# Editing an antibody Fv against a DUF3303 protein

The starting design was an antibody Fv set against a DUF3303 domain-containing protein from Saprospirales, with VH lying mainly over the target's helices and VL over neighbouring strands. All structures and binding outcomes here come from computation, not experiment.

Target sequence: MPTYLIIEHFRAGKVRELYRRFDERGRMLPPGLHYLDSWINESVTTCYQLMESDSREALEEWMDHWKDLVDFEVVPVISSARAREKALGGAAKK

Starting design: VH: EVKLDETGGGLVQPGRPMKLSCVASGFTSSRPWMNWVRQSPEKGLEWVAQILTKALKYETYYSDSVKGRFTISRDDSKSSVYLQMNNLRAEDMGIYYCTSDRWYKSYWGQGTLVTVSA VL: DVVMTQTPLSLPVSLGDQASISCRSSQSVTTSYGFSQLHWYLQKPGQSPKLLIYKGSNLASGVPDRFSGSGSGTDFTLKISRVEAEDLGVYFCSQDLDRPYTFGGGTKLEIK

Co-folded model of the target and the binder:
């Protein structure tokens, strides 16, 4: 299942509204999109969220629920072990 | 393929109501935020109304020029969005487009003409 | 309300010319992270508007790379490096940072 690091930049002046929506509605995850964990910088302007989905469409649906409050960067990611294997690929296996 | 198909336009006298419909097809998982946008020679493109998703309790927003007179609604079981227009005025005349914004994508229907005249 | 002002209103060109269209907003349409909520549409005769460029500089799917967008804040530009017949029509900029969402008045690209 593909993994994404979602970088959420909270729009200026929208942090309180974001947490009100979260308290009222939760994350609003569509079927097939899974939340793994998240971290917020100390100034509460950016969230780094790890998610899994088989479908980019599910991720886009979820981002739609927040697009008035958040600017998104979507970074497909792999584990460090997978990254090493990929970087050393054919050479490492030979 | 996403398709939006507006119907319900026509000739209407000032002060009378009219209801527009938009059938949306081709969305794979859910219906996104939906809008009505109108176009006239005098005012160009104008955003009219918006309705959010079920997850956001179908919250609605209106331009000031139509607030109190127009109502946007949706029925996801029929893949449809509606615009109830009450007390129509000459300045409401134009082509009405149903539009959808899904993350980095924008879809527009073909439009339905609303003519307001005596 | 954010007022969107396009210049020129009409842009006569010959096929193969470069074209440049300006959009100025009455207040910044760039978010705090630097994402511009500014989009460009082309409306061909008898058709509805179609998205060309989103968020200032990103080409929509299927749009040829002769189109480009630039700018930030309040000043944005759409460029066509070599105008083709299929590029003729009316270009609109729009903002969706704040409701009401607003559109520019349009720029008609037409043959001299």
């Amino acid at each position: 299942m593909p993994t994404y690091l979602i970088i959420e930049h909270f729009r200026a002046g929208k942090v309180r509204e974001l947490y009100r929506r979260f308290d009222e509605r939760g994350r609003m995850l569509p079927p097939g999109l899974h939340y793994l964990d998240s971290w917020i910088n100390e100034s509460v302007t950016t969230c780094y969220q790890l998610m899994e989905s088989d479908s980019r469409e599910a991720l886009e649906e979820w981002m739609d629920h927040w697009k008035d409050l958040v600017d998104f960067e979507v970074v497909p990611v792999i584990s460090s072990a997978r990254a090493r294997e990929k970087a050393l690929g054919g050479a490492a296996k030979k | 393929e996403v398709k939006l198909d507006e119907t319900g336009g026509g000739l209407v006298q000032p002060g009378r109501p009219m209801k527009l419909s938009c059938v949306a097809s081709g969305f794979t998982s859910s219906r996104p935020w939906m809008n009505w946008v109108r176009q006239s020679p005098e005012k160009g493109l104008e955003w009219v109304a918006q309705i959010l998703t079920k997850a956001l309790k179908y919250e609605t927003y209106y331009s000031d020029s139509v607030k109190g007179r127009f109502t946007i609604s949706r029925d996801d079981s029929k893949s449809s969005v509606y615009l109830q227009m009450n007390n129509l005025r000459a300045e409401d005349m134009g082509i009405y487009y149903c539009t959808s914004d899904r993350w980095y994508k924008s879809y527009w229907g073909q439009g339905t003409l609303v003519t307001v005249s005596a | 309300d954010v007022v969107m002002t396009q210049t020129p209103l009409s842009l006569p060109v010959s096929l193969g010319d470069q074209a440049s269209i300006s959009c100025r907003s009455s207040q910044s349409v760039t978010t705090s992270y630097g994402f511009s909520q500014l989009h460009w549409y082309l409306q061909k005769p008898g058709q509805s508007p179609k998205l060309l460029i989103y968020k200032g500089s990103n080409l929509a799917s299927g749009v040829p790379d002769r189109f480009s967008g630039s700018g930030s804040g309040t000043d944005f530009t759409l460029k066509i490096s070599r105008v083709e017949a299929e590029d003729l029509g009316v270009y609109f900029c729009s903002q969706d940072l704040d409701r009401p969402y607003t559109f520019g008045g349009g720029t008609k690209l037409e043959i001299k």

Numbering is sequential along each chain. Binder residues are marked VH or VL, and unmarked residues belong to the target.

In CDR-H3, VH Trp103 rested against Glu60, Met63 and Phe72, while VH Arg102 and VH Lys105 formed salt bridges with Glu61 and Glu60, respectively. VH Trp33 covered Asp64, Lys67 and Asp68, and CDR-H2 lay against Arg21, Arg25, Met28 and His65. CDR-L1 reached His9, Arg11, Asp71 and Glu73. Each variant was built on the best design so far and compared with it.

## Variant 1

Changing VH leucine 56 to glutamine, VH lysine 57 to glycine and VH tyrosine 104 to methionine gave a poorer predicted binder. VH Gln56 hydrogen-bonded to the His65 backbone but gave up leucine's packing against Arg21 and Met28. Glycine removed a like charge near Arg25, along with most of that contact, and neither residue at VH 104 engaged the target steadily. Lost packing may have outweighed the polar gains.

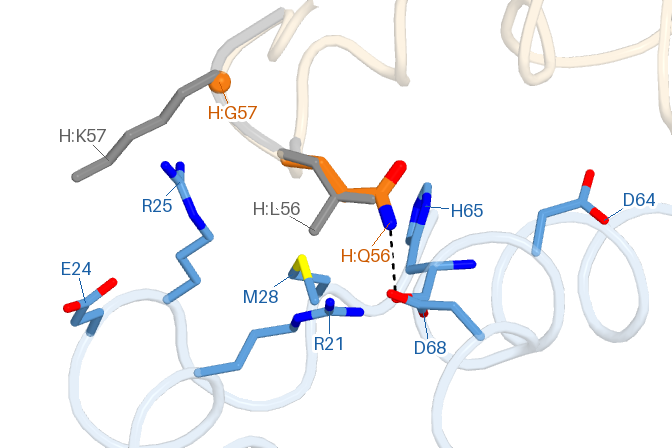
VH leucine 56 to glutamine and VH lysine 57 to glycine near Arg21, Arg25, Met28 and His65, with old side chains gray, new ones orange and target residues blue. These views use one predicted model apiece and draw its polar contacts as dashes; the text follows the consensus of the predictions, so the two can differ.

## Variant 2

With VH arginine 31 to lysine, VH tryptophan 103 to isoleucine and VL tyrosine 33 to asparagine, the design ranked far higher. VH Ile103 kept tryptophan's contacts and added Lys67, while neighbouring VH Tyr104 settled against Met63. Where tyrosine had only leaned on His9, VL Asn33 also hydrogen-bonded to Asp71 and the backbone of His9 and Phe10. A small amide, able to donate and accept hydrogen bonds, suits exposed backbone. VH 31 made no stable contact before or after. All three edits were carried forward.

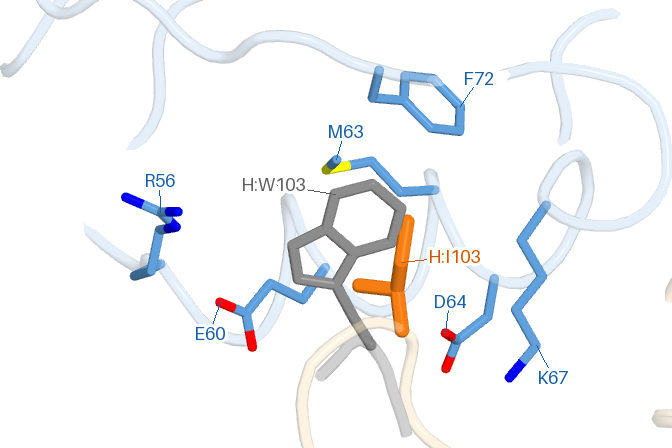
VH tryptophan 103 to isoleucine, among Glu60, Met63, Lys67 and Phe72.

## Variant 3

Editing VH tryptophan 33 to glutamine and VL glutamine 37 to aspartate left predicted binding about level. VH Gln33 lost the large ring's packing over Asp64, Lys67 and Asp68, while VL Asp37 turned a glancing contact with Arg11 into a salt bridge. Loss and gain may have cancelled, and neither edit was kept.

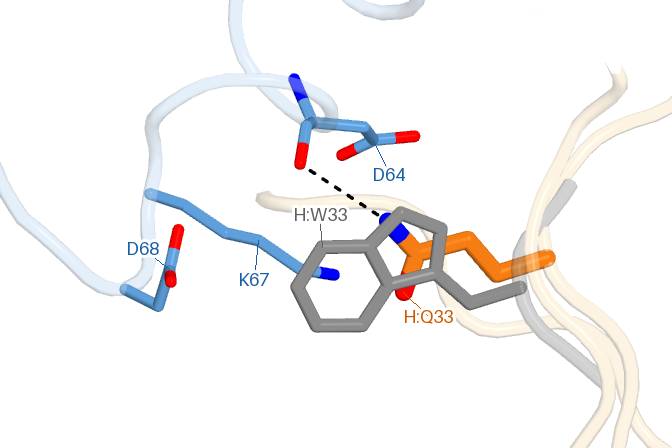
VH tryptophan 33 to glutamine, beside Asp64, Lys67 and Asp68.

## Variant 4

The combination of VH serine 30 to histidine, VH tryptophan 33 to asparagine and VH lysine 57 to aspartate ranked about the same. VH His30 kept the hydrogen bond to Glu61 and reached the target's Pro30 and Pro31. VH Asp57 replaced a like-charge pairing with a salt bridge to Arg25. These gains perhaps offset the missing tryptophan, and variant 2 remained the best design so far.

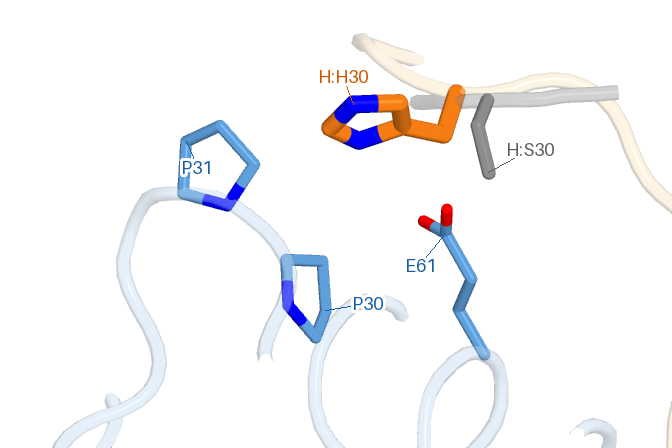
VH serine 30 to histidine, near the target's Pro30, Pro31 and Glu61.

## Variant 5

Together, VH lysine 57 to histidine, VH arginine 102 to histidine and VL asparagine 33 to valine were predicted to diminish binding. VH His57 gained a hydrogen bond to Arg25, but VH His102 lost the salt bridge arginine had been making with Asp64. VL Val33, whose side chain cannot hydrogen-bond, kept only the packing against His9. Either polar loss could explain the decline.

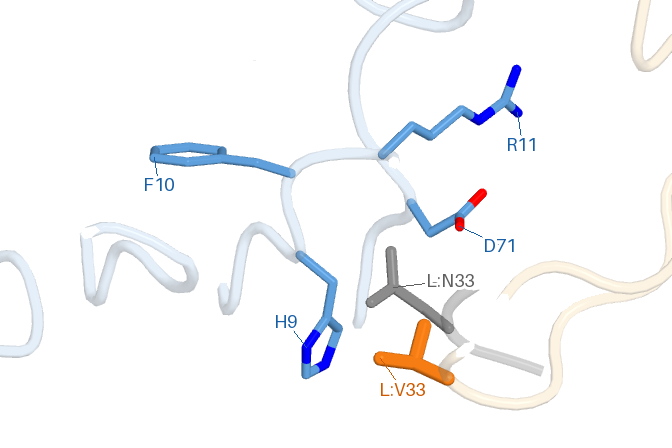
VL asparagine 33 to valine, beside His9, Phe10 and Asp71.

## Variant 6

A variant carrying VH arginine 102 to valine, VH tyrosine 104 to glutamine and VL glutamine 37 to aspartate ranked far lower. The Asp64 salt bridge disappeared, as did tyrosine's packing against Glu60 and Met63, and unedited VH Ile103 lost Glu60 and Phe72. VL Asp37 paired with Arg11 but sat near the equally negative Asp71. A general loosening of CDR-H3 is a plausible cause.

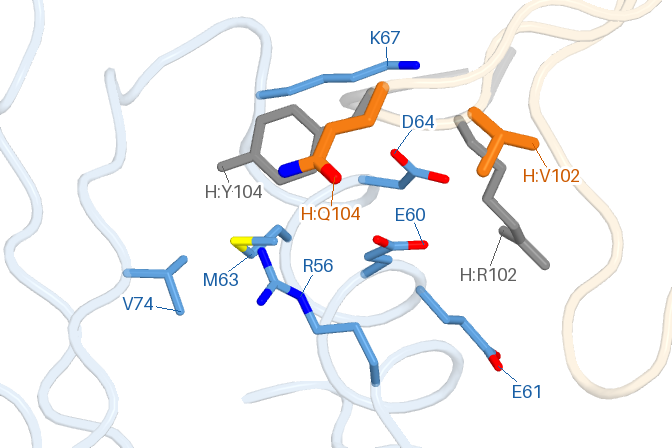
VH arginine 102 to valine and VH tyrosine 104 to glutamine, facing Glu60, Met63 and Asp64.

## Variant 7

Changing VH isoleucine 103 to phenylalanine, VH lysine 105 to arginine and VL serine 32 to tyrosine made binding much less likely, by the model. VH Phe103 lost Lys67, and VH Tyr104 came off Met63. VH Arg105 kept the positive charge but not the Glu60 salt bridge, a reminder that charge alone does not secure a contact. VL Tyr32 touched Arg11 but lacked serine's hydrogen bond to the Ala12 backbone.

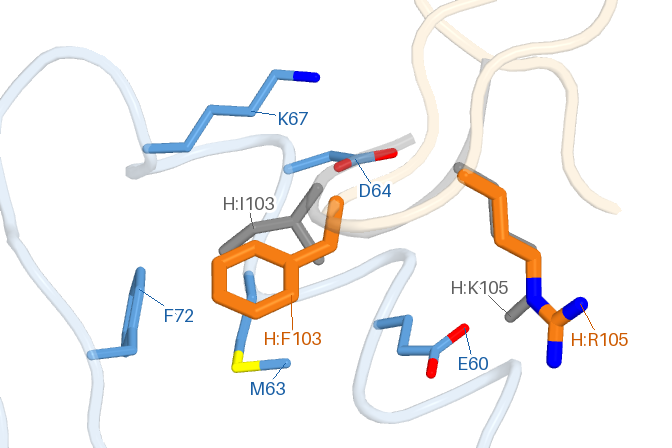
VH isoleucine 103 to phenylalanine and VH lysine 105 to arginine, near Glu60, Met63, Lys67 and Phe72.

## Variant 8

The edits VH isoleucine 103 to glutamine, VL serine 32 to tyrosine and VL glutamine 37 to tryptophan produced a much poorer predicted binder. VH Gln103 no longer met Glu60 or Phe72, and VH Tyr104 lost its packing too, suggesting that an amide fits this partly hydrophobic patch badly. The Ala12 hydrogen bond went again, although VL Trp37 gained contacts with Arg11 and Asp71.

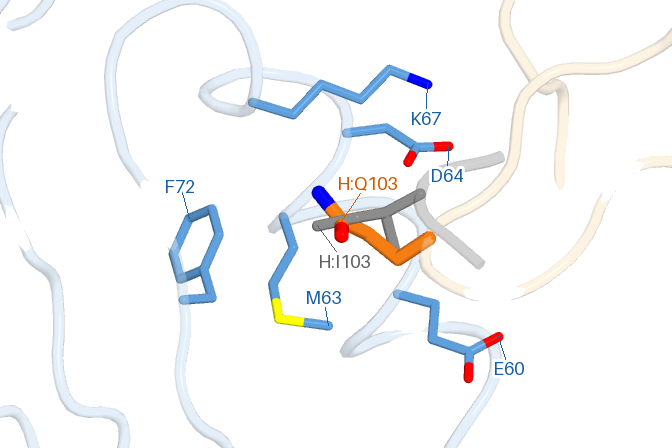
VH isoleucine 103 to glutamine, among Glu60, Met63, Lys67 and Phe72.

## Variant 9

With VL asparagine 33, VL phenylalanine 35 and VL leucine 97 each changed to tyrosine, the design underperformed badly in silico. VL Tyr33 forfeited the hydrogen bonds to His9, Phe10 and Asp71, VL Tyr35 lost Glu73, and VL Ser32 left Ala12. Like leucine, VL Tyr97 only grazed Arg11. The added bulk may have kept CDR-L1 from seating closely.

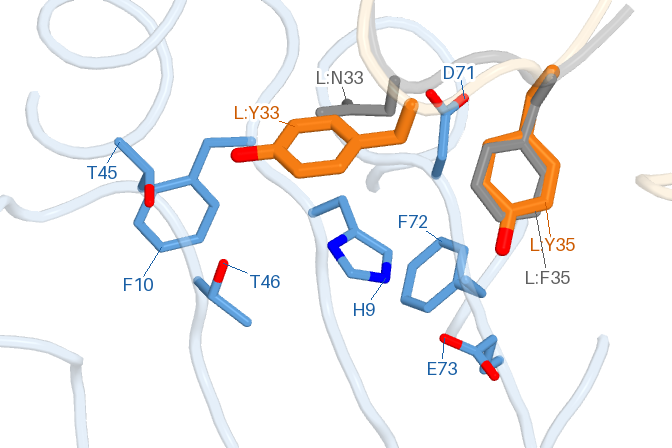
VL asparagine 33 and VL phenylalanine 35 to tyrosine, beside His9, Phe10, Asp71 and Glu73.

## Variant 10

Combining VH arginine 102 to asparagine, VL phenylalanine 35 to tyrosine and VL glutamine 37 to tyrosine was predicted to diminish binding. Short, neutral VH Asn102 could not keep the Asp64 salt bridge, and VL Tyr35 again lost Glu73. New hydrogen bonds from VL Tyr37 to Arg11 and Asp71 apparently did not compensate.

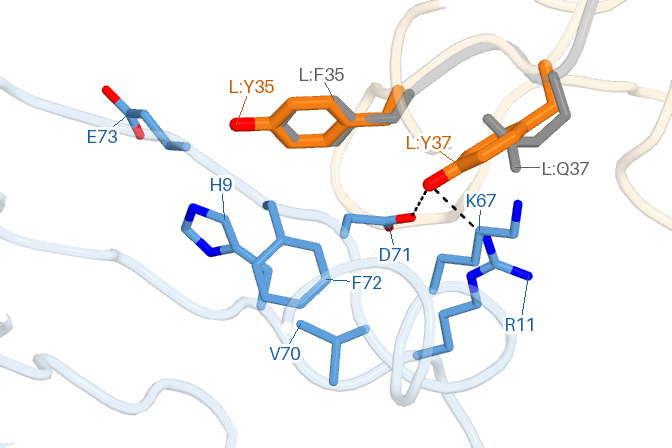
VL phenylalanine 35 and VL glutamine 37 to tyrosine, near Arg11, Asp71 and Glu73.

## Variant 11

The pair VH threonine 28 to tyrosine and VH isoleucine 103 to tryptophan ranked lower. VH Tyr28 made fuller contact with Glu57, but VH Trp103 lost Glu60, and VH Tyr104 lost both Glu60 and Met63. As in variant 7, a ring at VH 103 seemed to interfere with its neighbour's packing.

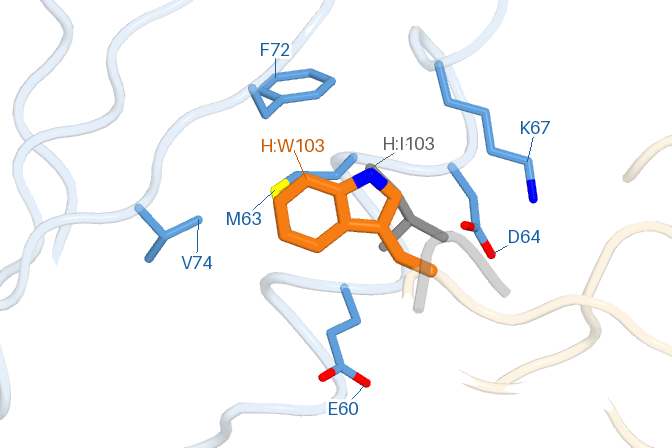
VH isoleucine 103 to tryptophan, among Glu60, Met63, Lys67 and Phe72.

## Variant 12

Changing VH alanine 55 to proline, VL serine 32 to asparagine and VL glutamine 37 to arginine was predicted to boost binding. Where glutamine had hardly reached the target, the long VL Arg37 formed a salt bridge with Asp71 and hydrogen bonds to the backbone of Lys67 and Val70, despite lying near Arg11. VL Asn32 kept the Ala12 bond and added Arg11, while VH Pro55 preserved alanine's contacts.

Unedited CDR-L3 also engaged: VL Asp98 paired with Arg11 and Lys14, and the VL Leu97 backbone bonded to Arg11. This wider polar network probably helped, and all three edits were carried forward.

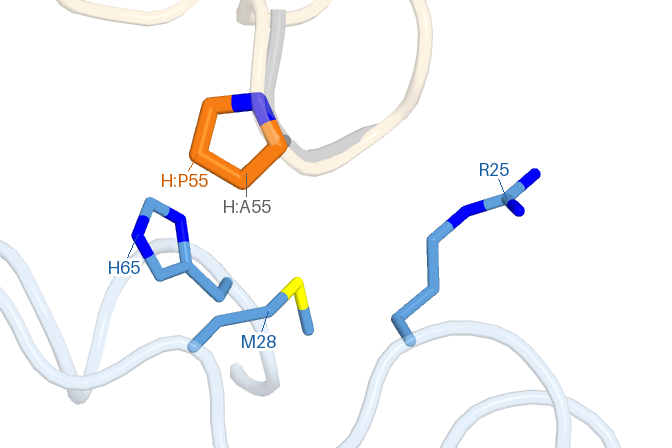
VH alanine 55 to proline, beside Arg25, Met28 and His65.

## Variant 13

With VH threonine 28 to glutamate, VH serine 29 to aspartate and VH tyrosine 104 to phenylalanine, the design underperformed in silico. VH Phe104 kept Glu60 and Met63 and added Val74, while the two CDR-H1 positions lost only faint contacts. The contacts explain little here, though new negative charges may have been repelled by Glu57 and Glu61.

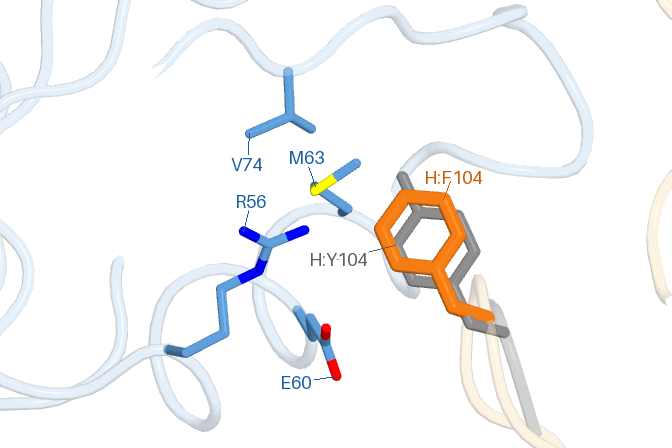
VH tyrosine 104 to phenylalanine, near Glu60, Met63 and Val74.

## Variant 14

Editing VH proline 55 to valine, VL arginine 37 to aspartate and VL leucine 97 to aspartate gave a poorer predicted binder. VH Val55 matched proline's contacts. VL Asp37 paired with Arg11, but surrendered arginine's bonds and put a like charge beside Asp71. VL Asp97 scarcely met Arg11, and VL Asp98 lost its salt bridges. The disrupted VL network is the likelier explanation.

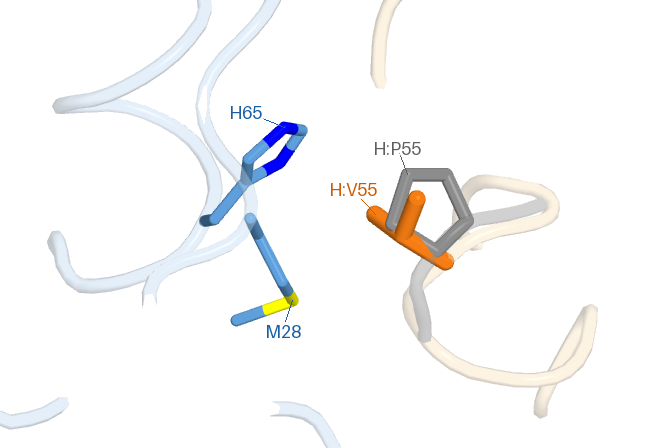
VH proline 55 to valine, beside Met28 and His65.

## Variant 15

The variant with VH serine 30 to threonine, VH tyrosine 104 to phenylalanine and VL arginine 37 to glycine was less likely to bind, by the model. VH Thr30 still held Glu61, and VH Phe104 again added Val74. VL Gly37 made no lasting contact, however, and CDR-L3 lost its bonds to Arg11 and Lys14. This suggests that arginine supported the neighbouring loop as well as making its own contacts.

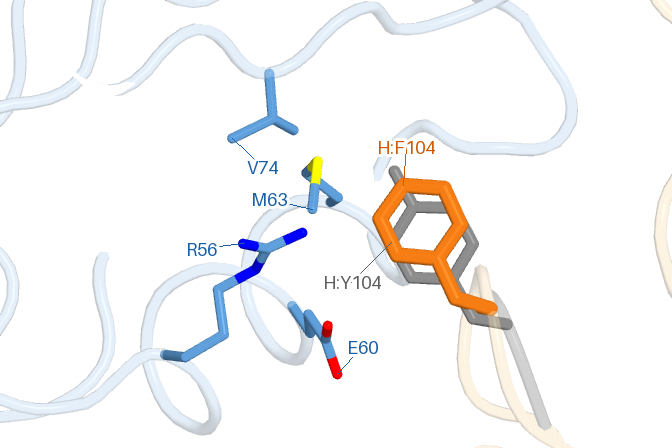
VH tyrosine 104 to phenylalanine, with Arg56, Glu60, Met63 and Val74.

## Variant 16

After changing VH threonine 28 to asparagine, VH arginine 102 to lysine and VL arginine 37 to tyrosine, the design ranked lower. VH Asn28 gained a hydrogen bond to Glu57, but VH Lys102 lost the salt bridges to Glu57 and Asp64, perhaps because it lacks arginine's broad, forked tip. VL Tyr37 hydrogen-bonded to Arg11 and Asp71 without reproducing arginine's salt bridge or backbone bonds.

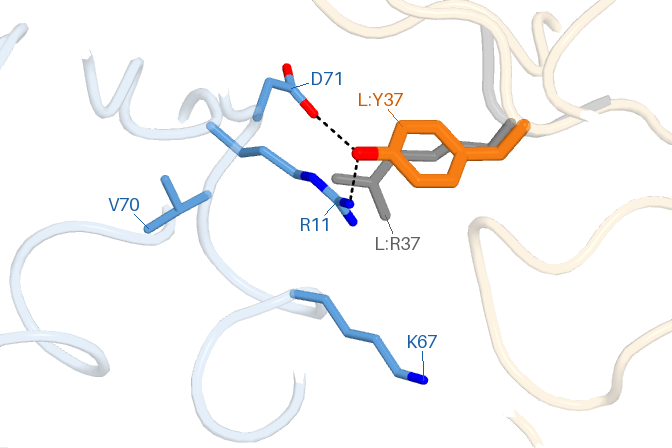
VL arginine 37 to tyrosine, among Arg11, Lys67, Val70 and Asp71.

## Variant 17

A design with VH proline 55 to aspartate, VH aspartate 101 to arginine and VL asparagine 32 to glutamine underperformed in silico. VH Asp55 lost the packing against His65, whereas VL Gln32 added a bond to the Phe10 backbone. VH Arg101 kept its backbone bond to Lys67, though a positive charge may be unwelcome there. Salt bridges to Glu57 and Lys14 also vanished elsewhere, leaving several possible causes.

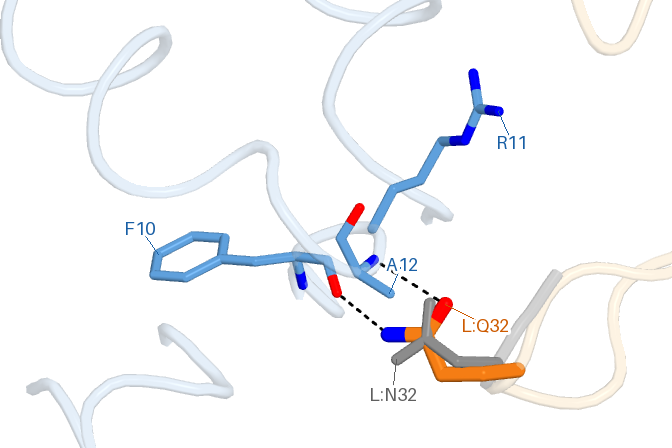
VL asparagine 32 to glutamine, beside Phe10, Arg11 and Ala12.

## Variant 18

With VH proline 32 to alanine and VH aspartate 101 to glutamate, the variant outperformed the best design so far in silico. One methylene longer, VH Glu101 added packing and a salt bridge to the existing backbone bond with Lys67. VH 32 stayed off the target, but adjacent VH Lys31 now paired with Glu57 and Glu61, possibly because removing proline freed the loop. VH Trp33 lost its packing against Asp64, and VH Lys105 its Glu60 salt bridge. Both edits were kept.

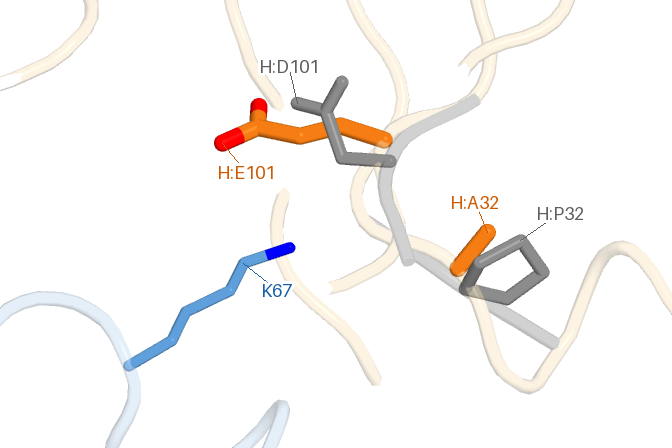
VH aspartate 101 to glutamate and VH proline 32 to alanine, shown with Lys67.

## The final design

Variant 18 was the best overall and ranked far higher than the start. It combined the edits of variants 2, 12 and 18, and its interface was predicted with confidence.

Final design: VH: EVKLDETGGGLVQPGRPMKLSCVASGFTSSKAWMNWVRQSPEKGLEWVAQILTKPLKYETYYSDSVKGRFTISRDDSKSSVYLQMNNLRAEDMGIYYCTSERIYKSYWGQGTLVTVSA VL: DVVMTQTPLSLPVSLGDQASISCRSSQSVTTNNGFSRLHWYLQKPGQSPKLLIYKGSNLASGVPDRFSGSGSGTDFTLKISRVEAEDLGVYFCSQDLDRPYTFGGGTKLEIK

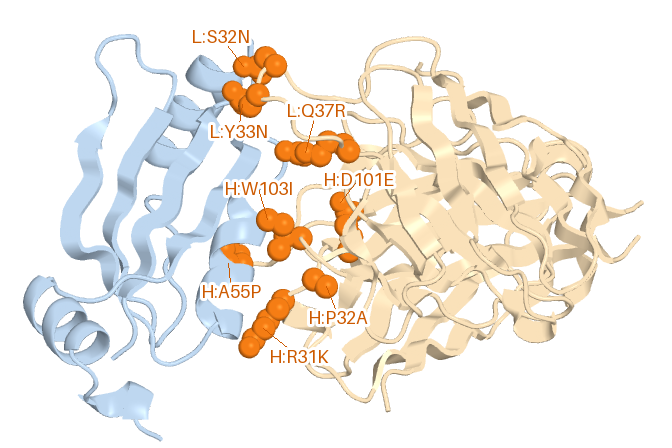
The final complex, with the target pale blue, the binder pale orange and side chains that differ from the start as orange spheres.

## What this target wants from a binder

Because edits always came in groups, preferences at single positions are inferences. In CDR-H3, the predictions favor a compact, branched hydrophobe, VH Ile103, against Met63 and Phe72, with VH Tyr104 packed alongside. Around them, they favor complementary charges with enough reach: VH Glu101 for Lys67, VH Arg102 for Glu57 and Asp64, and VH Lys31 for Glu57 and Glu61. Nonpolar VH Pro55 and VH Leu56 cover Met28.

On the strand side, the predictions favor side chains that hydrogen-bond to target backbone: VL Asn32, VL Asn33 and VL Arg37, which also pairs with Asp71. VL Phe35 supplies packing out to Glu73, and VL Asp98 meets Arg11 and Lys14.

The lower-ranked variants argue against a ring or amide at VH 103, any tested replacement of VH Arg102 or VL Arg37, tyrosine at VL 32, 33 or 35, and added acids at VH 28 and 29.